# Reworking a nanobody against the toxin complex protein TccZ

An arginine stood out at this site on TccZ, an insecticidal toxin complex protein from Enterobacterales. Its long, charged side chain sat at the start of a helix rich in valine and leucine.

Target sequence: MKTKFGLFSSLALLYSSAASASGGDFIFRVDDESYRFPSDCVESLEFHDNEEAYPERINMRLTDECGSRVHDLTTKNFGKQLTIYYKQNQLMSATIASRLKSNIMLQIDKTPRVVLMQVLVDYGVNTRSAGR

Starting nanobody (VHH): QVQLVETGGGLVQPGGSLKLSCAASGSISSFNFVGWYRQAPGKQRELVATMESNGRTDSEDSVKGRFTISRDNAKNTVYLQMNSLKPEDTAVYYCNALRLPGDRGNYWGQGTQVTVSS

Computed backbone of the complex, before any changes:
Amino acid sequence: MKTKFGLFSSLALLYSSAASASGGDFIFRVDDESYRFPSDCVESLEFHDNEEAYPERINMRLTDECGSRVHDLTTKNFGKQLTIYYKQNQLMSATIASRLKSNIMLQIDKTPRVVLMQVLVDYGVNTRSAGR
Amino acid sequence: QVQLVETGGGLVQPGGSLKLSCAASGSISSFNFVGWYRQAPGKQRELVATMESNGRTDSEDSVKGRFTISRDNAKNTVYLQMNSLKPEDTAVYYCNALRLPGDRGNYWGQGTQVTVSS
């Protein structure tokens, strides 16, 4: 009996090539300046619905390097309007009232649900693939 | 593991209607989000419509008023009613179901072709 069959090798290639989804960029904009935060900045996203008297939110955790970039931009622009985009869609806009860093709470109760689902699906695969 | 199978695609004239179905091998109501994506040749896959576990729905601006997502929990099936179809709606349509946190499941169907042409 042959110890290996080419069919098994072909099936393995098919399964590995089907995993192509990756997270898109978050763009932080203040005035005319845009700051790009690609998927390798994002360590995790956690979705939280309306529990414990808090609004719907995403807890975003960034790498230390990307968190330092957020801290710098929010320190320099304290009191200005920050708008966060995902794939050209506005997620939220708020006045910079604190210095942000690696752990960012995005209030998304007013975010269009198609934009929200797009973020979660794009990044859900990334958080799952990190476990393999 | 949950399998999703789309049906209902086909060739239709502009202004026509189609209803897509996405049959799931398990409970669809346990997912935080279910939705329909589409991918036209040479384009990135885009989200068209979504439904949350609580029944809240939303759709992309380009199809709002024309496409309606719905579900039948007893049949574990999600639907997309597509009305007033236009040639730019031509694409492969994919069903997606997401259970959070992401390591609990992000599932895709194999897709069904919709072609709008005279």

All structures and effects described here were computed predictions, and real binding may differ. Residues are numbered sequentially along each chain, without an antibody numbering scheme.

At the start, the binder's CDR2 loop surrounded that arginine, target Arg113, while CDR1, CDR3 and framework residues lay along the helix. Each candidate was made from the working design, meaning the best so far, and compared with it.

## N96D

The binder was modified through N96D, and its predicted affinity fell sharply. Asn96 in CDR3 had rested against target Val121, but with aspartate there was no reliable binding pose. The side chains are similar in size, so the likely cost was placing a charge against a nonpolar surface. Asn96 stayed.

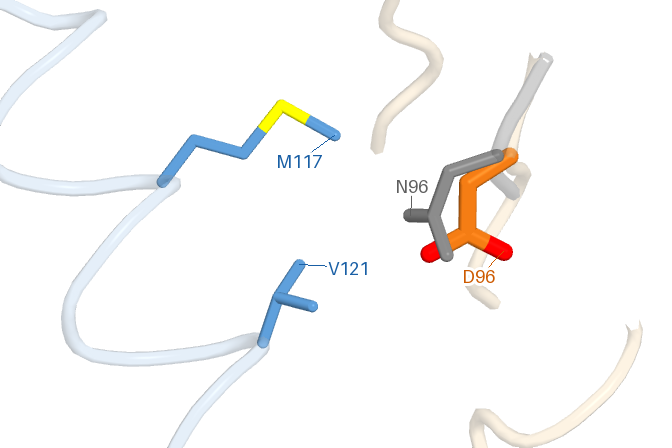
N96D is overlaid on the earlier pose near target Met117 and Val121, with the old side chain gray, the new one orange and target residues blue. These views use one predicted model apiece and draw its polar contacts as dashes; the discussion ignores those that don't recur across predictions.

## R56S

Checked in silico, R56S looked like a major downgrade. Arg56 in CDR2 had lain against target Arg113 despite their shared positive charge, and serine left the binder's placement uncertain. Arginines can stack, and that contact may have outweighed the repulsion. The change was dropped.

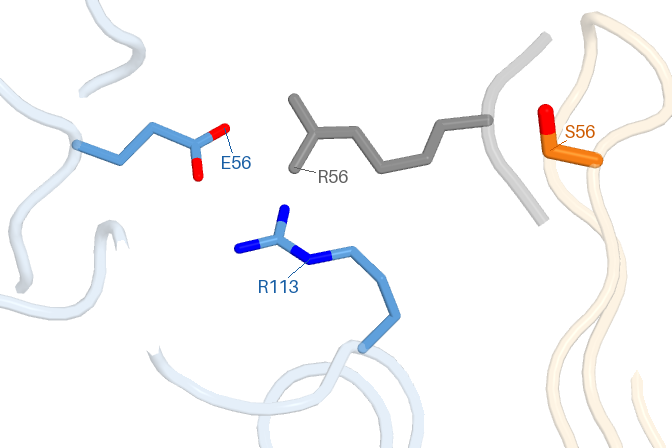
R56S is shown with target Glu56 and Arg113.

## P101G and N106Q

Predicted affinity following P101G and N106Q turned out higher. Both changes lay in CDR3, and the pose shifted. Position 101 had no consistent target contact before or after. Binder Asn106 had only grazed target Val121 and Val125, whereas Gln106 packed against Val121 and hydrogen-bonded to its backbone.

Glutamine's extra reach may have helped, as may glycine's flexibility, but their effects could not be separated. Both entered the working design.

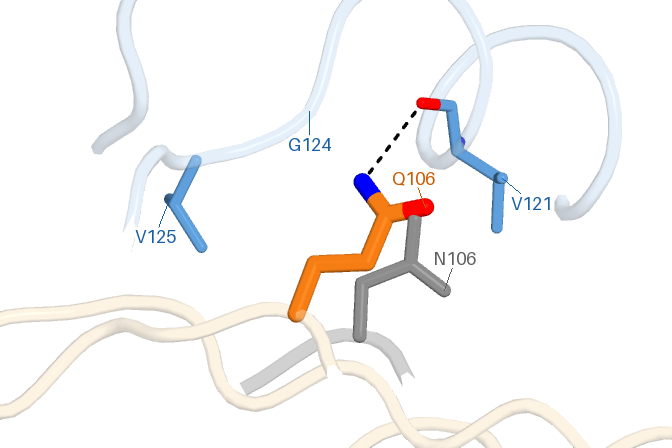
N106Q is shown with target Val121, Gly124 and Val125.

## F33N

After F33N, the binder was expected to show a large loss in affinity relative to the working design. Phe33 in CDR1 had covered target Leu116, Met117 and Leu120, and no dependable pose emerged with asparagine. A small polar amide was probably a poor match for this hydrophobic patch, and Phe33 was kept.

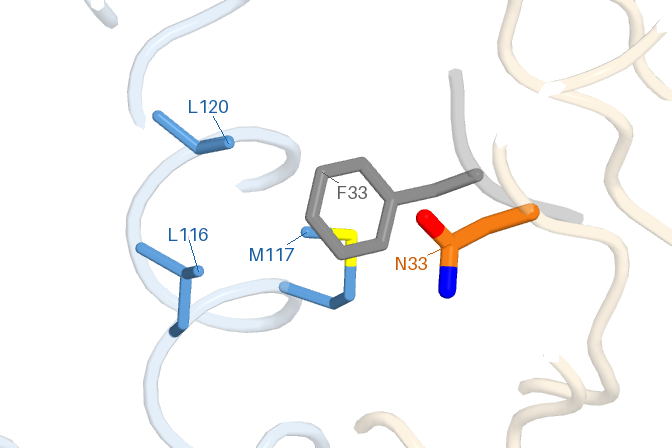
F33N is shown with target Leu116, Met117 and Leu120.

## E52Q

The change modeled here was E52Q, and it appeared to enhance binding. Glu52 in CDR2 had formed a salt bridge with target Arg113 but also sat near the negative charge of target Glu56. Neutral Gln52 hydrogen-bonded to both, which suggested that relieving repulsion while keeping polar bonds was worth the salt bridge.

The binder also repositioned. Its Phe33 reached target Phe47, its Arg56 bonded to the backbone of target Asp109, and its Leu100 met target Leu120, while its Trp108 left target Val121. E52Q was carried forward.

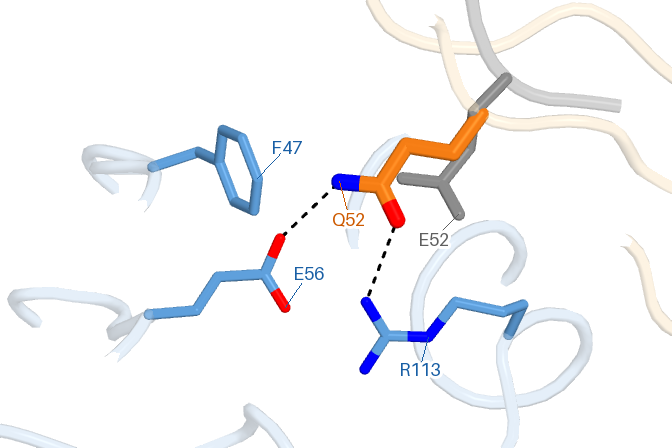
E52Q is shown with target Phe47, Glu56 and Arg113.

## Q106P

Candidate Q106P led to a predicted loss of affinity. Proline still touched target Val121, but it has no hydrogen-bond donor, and the bond to that residue's backbone disappeared, a plausible cause of the decline. Binder Leu100 also left target Leu120. Gln106 remained.

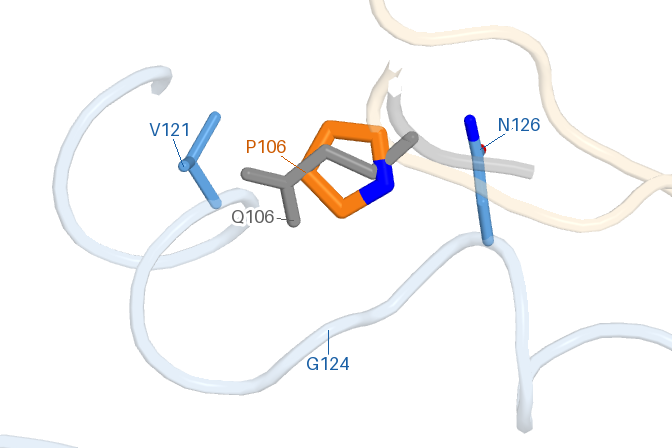
Q106P is shown with target Val121, Gly124 and Asn126.

## F33Y

With the binder modified through F33Y, computed affinity fell steeply. Binder Phe33 had nestled among target Phe47, Leu116, Met117 and Leu120, but the tyrosine version could not be placed with confidence. The added hydroxyl may have lacked room or a polar partner. The change was discarded.

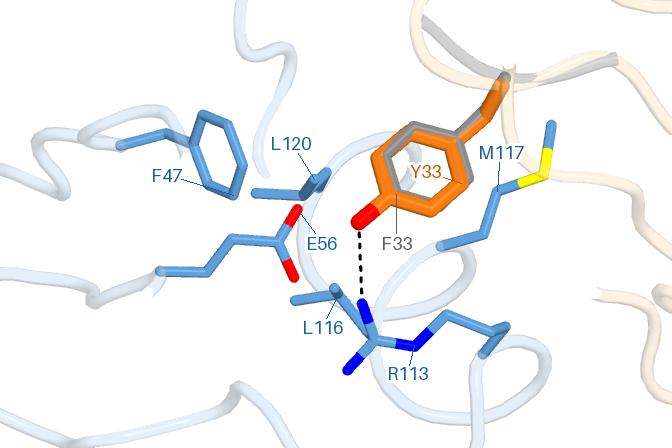
F33Y is shown with target Phe47, Glu56, Arg113, Leu116, Met117 and Leu120.

## F33S

An in silico check of F33S pointed to a severe downgrade. The binder no longer had a well-defined pose. Small, polar serine presumably left bare the hydrophobic target surface that the ring had covered, and it was not adopted.

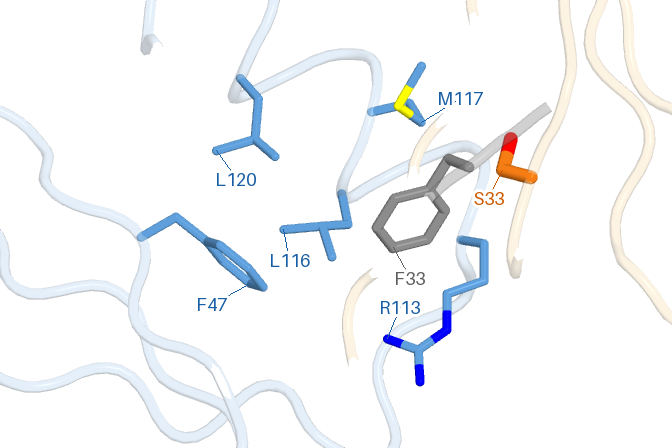
F33S is shown with target Phe47, Arg113, Leu116, Met117 and Leu120.

## R56Q and R104Q

Modeled affinity following R56Q and R104Q turned out much lower. In the working design, binder Arg56 had a salt bridge with target Glu56 and a hydrogen bond to the backbone of target Asp109. Glutamine kept only the packing against target Arg113.

In CDR3, Arg104 had bonded to target Thr127 and leaned on Arg128, whereas Gln104 merely brushed that loop. Binder Leu100 also lost target Leu120. Either change could have caused the drop, and neither was kept.

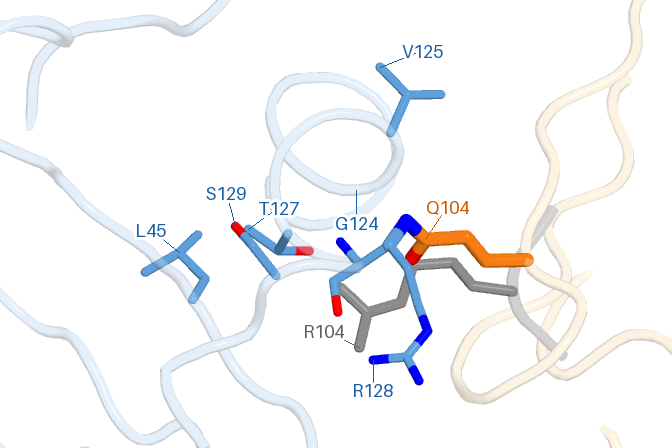
R104Q is shown with target Gly124, Val125, Thr127, Arg128 and Ser129.

## Q52V

After Q52V, the binder was predicted to lose much of the working design's affinity. Valine touched target Arg113 but could not replace glutamine's hydrogen bonds to target Glu56 and Arg113. The pose moved, separating binder Leu98 from target Val121 and binder Leu100 from target Leu120. Being uncharged was apparently not enough here, and Gln52 stayed.

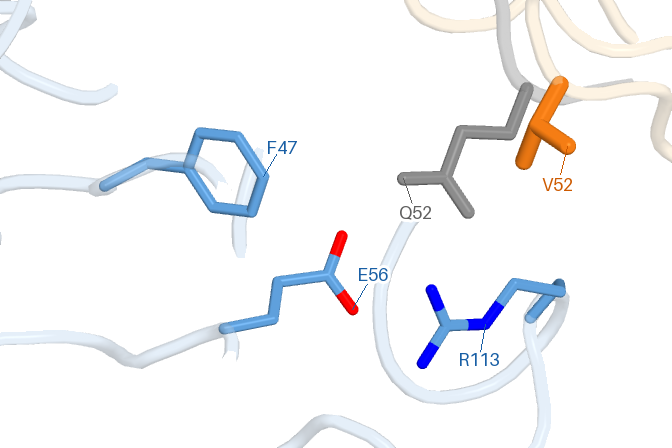
Q52V is shown with target Phe47, Glu56 and Arg113.

## F33V

When F33V was modeled, it appeared to impair binding greatly. No trustworthy pose remained. Valine is hydrophobic, but probably too short to span target Phe47 and the helix as the binder's ring had. The working design was unchanged.

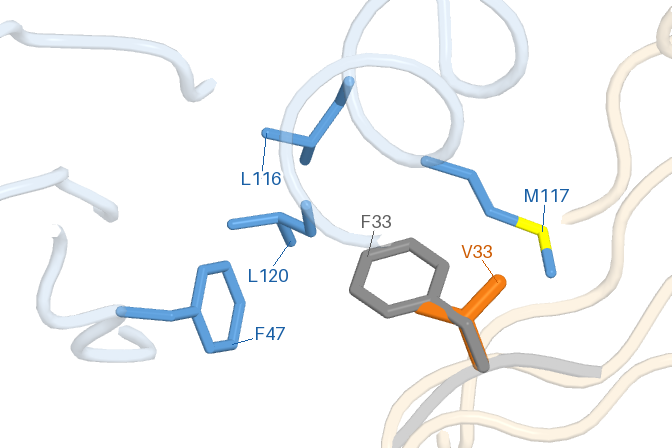
F33V is overlaid on the earlier pose near target Phe47, Leu116, Met117 and Leu120.

## F33E

Candidate F33E gave a large predicted loss of affinity. Its position on the target was unresolved. Glutamate removed the binder's ring and offered the nonpolar patch a carboxylate, which would likely be costly to bury. It was set aside.

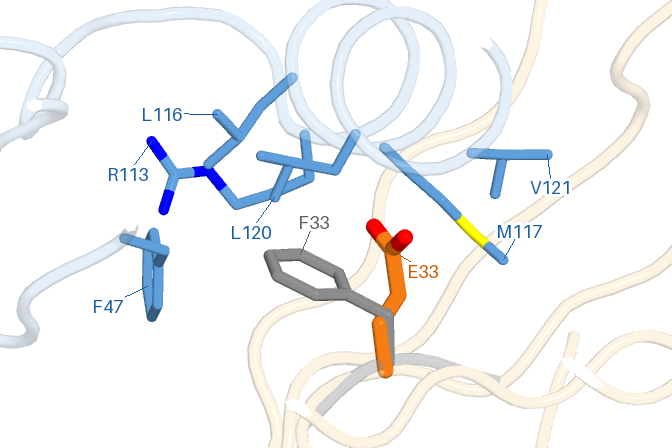
F33E is overlaid on the earlier pose among target residues including Phe47, Leu116, Met117 and Leu120.

## G101Y

The binder was modified through G101Y, and its predicted affinity rose. Gly101 in CDR3 had made no lasting contact, while tyrosine lay against target Asp49 and hydrogen-bonded to its backbone. The large side chain seemed to extend the interface onto this target loop.

In the binder's framework, Gln3 met target Ala130, and Tyr37 gained packing and a hydrogen bond with target Gln118. Binder Leu47 lost its contact with Gln118, as did binder Leu100 with target Leu120. Tyr101 joined the working design.

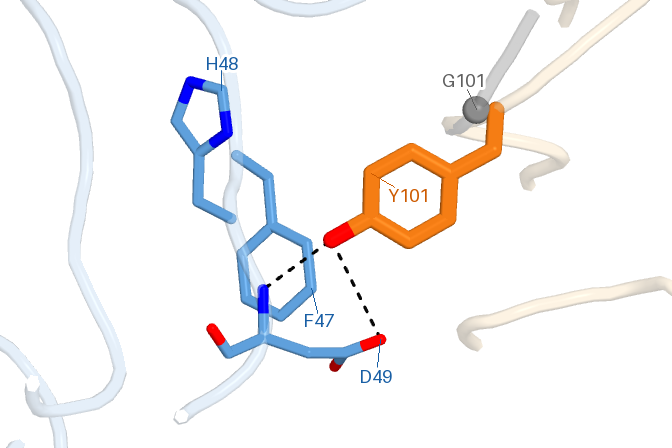
G101Y is shown with target Phe47, His48 and Asp49.

## F33Y and R56E

Checked together in silico, F33Y and R56E looked like a major downgrade. No credible pose was found. F33Y had already fared badly alone, so the share due to R56E was unclear, although it replaced the salt-bridge partner of target Glu56 with a like charge. Both were dropped.

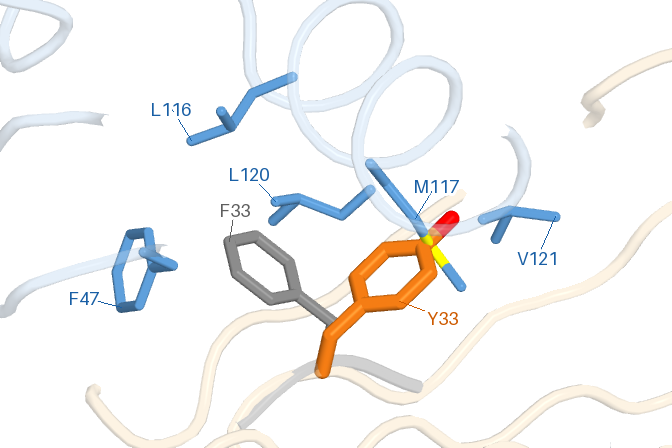
F33Y is overlaid on the earlier pose near target Phe47, Leu116, Met117, Leu120 and Val121.

## R56K and Y107R

Computed affinity following R56K and Y107R turned out lower. Binder Lys56 stayed against target Arg113 but lost the links to target Glu56 and Asp109, perhaps because lysine lacks arginine's broad array of donors. In CDR3, Tyr107 had packed against target Arg128, while Arg107 found no stable partner.

The framework contacts with target Gln118 and Ala130 also vanished. The loss could not be assigned to either change, and neither was retained.

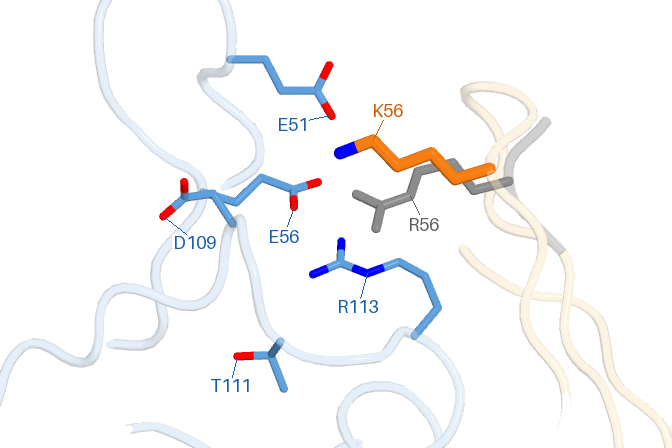
R56K is shown with target Glu51, Glu56, Asp109, Thr111 and Arg113.

## D58E

After D58E, expected affinity lay far below that of the working design. Asp58 in CDR2 had hydrogen-bonded to the backbone of target Arg113 and Val114, where a helix's first turn typically exposes amide groups. Glutamate, probably too long for that geometry, kept only packing against Val114.

The pose shifted, and despite some new contacts elsewhere, binder Phe33 lost target Phe47 and Leu116. Asp58 stayed.

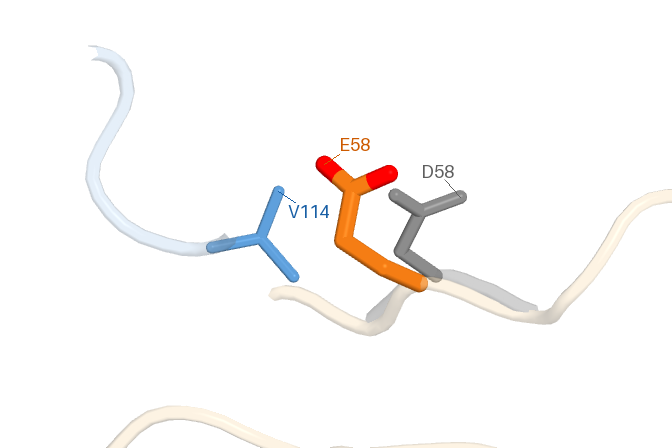
D58E is shown near target Val114, with the old binder overlaid on the new pose.

## F33W and Q106N

Modeled as a pair, F33W and Q106N appeared to impair binding severely. Binder Trp33 preserved the ring's contacts and added target Arg113, so its contacts did not explain the decline.

Binder Gln106 had by then been bonding to the backbone of target Val121 and Val125, with main-chain bonds to target Asn126 and Arg128. The shorter asparagine only skimmed the valines, and framework contacts with target Gln118 and Ala130 were lost. Reduced reach was a plausible cause, though tryptophan's bulk could not be excluded. The pair was rejected.

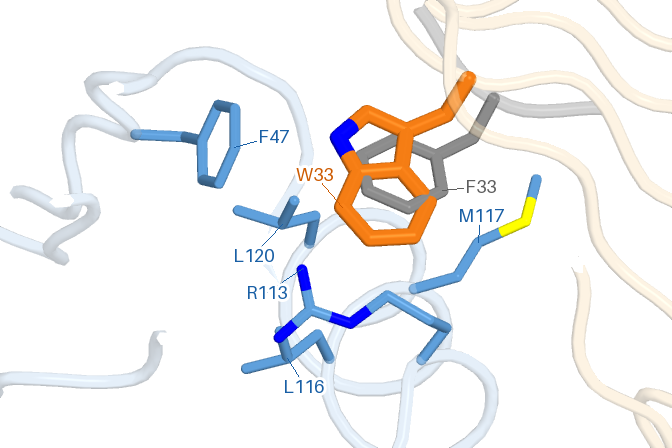
F33W is shown with target Phe47, Arg113, Leu116, Met117 and Leu120.

## Q52M

Candidate Q52M brought a steep predicted loss of affinity. Like valine, methionine touched target Arg113 without the hydrogen bonds to it or to target Glu56. Binder Phe33 also lost target Phe47, and some framework contacts fell away. Methionine is about as long as glutamine, which suggested that the amide was what mattered. Gln52 was kept.

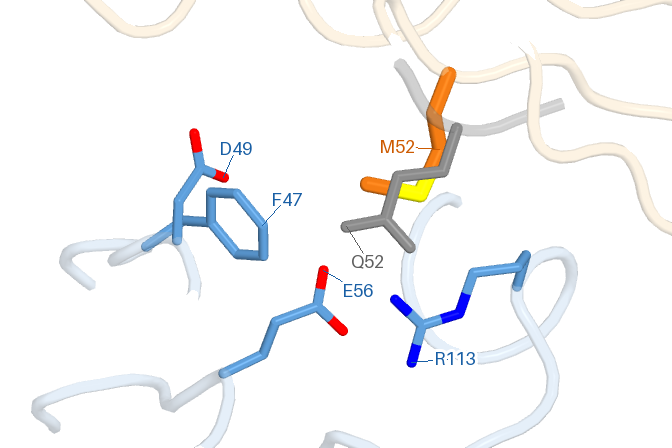
Q52M is shown with target Phe47, Asp49, Glu56 and Arg113.

## The resulting design and what the target favored

The best design carried E52Q, P101Y (by way of glycine) and N106Q, and was predicted to bind far better than the start, with a confidently modeled interface.

Final sequence: QVQLVETGGGLVQPGGSLKLSCAASGSISSFNFVGWYRQAPGKQRELVATMQSNGRTDSEDSVKGRFTISRDNAKNTVYLQMNSLKPEDTAVYYCNALRLYGDRGQYWGQGTQVTVSS

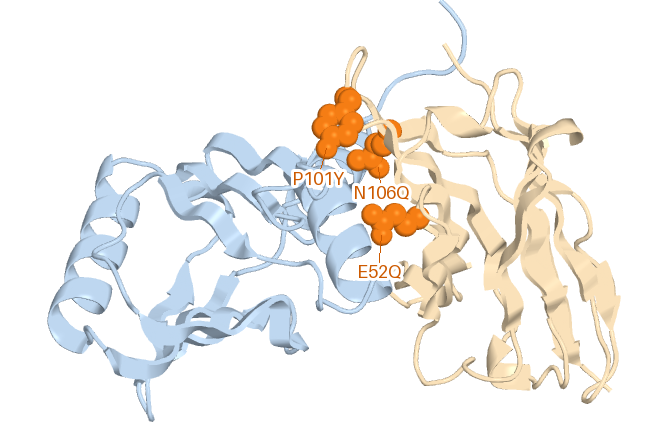
The whole final complex is shown with the target pale blue, the binder pale orange and side chains that differ from the start as orange spheres.

Over the target's hydrophobic helix face and Phe47, the predictions favored phenylalanine at binder position 33, accompanied by binder Leu47, Leu98 and Leu100. Smaller, polar or charged replacements for Phe33 fared badly, as did tyrosine, while tryptophan was never tested alone. At binder position 96, asparagine was preferred to aspartate.

Around target Arg113 and Glu56, they favored precise polar chemistry in CDR2: a neutral amide at 52, arginine at 56 and short aspartate at 58. Hydrophobic side chains at 52 and a longer acid at 58 were choices to avoid.

In CDR3, they favored side chains able to reach and hydrogen-bond to the target's backbone, namely tyrosine at 101 rather than glycine, and glutamine at 106 rather than proline.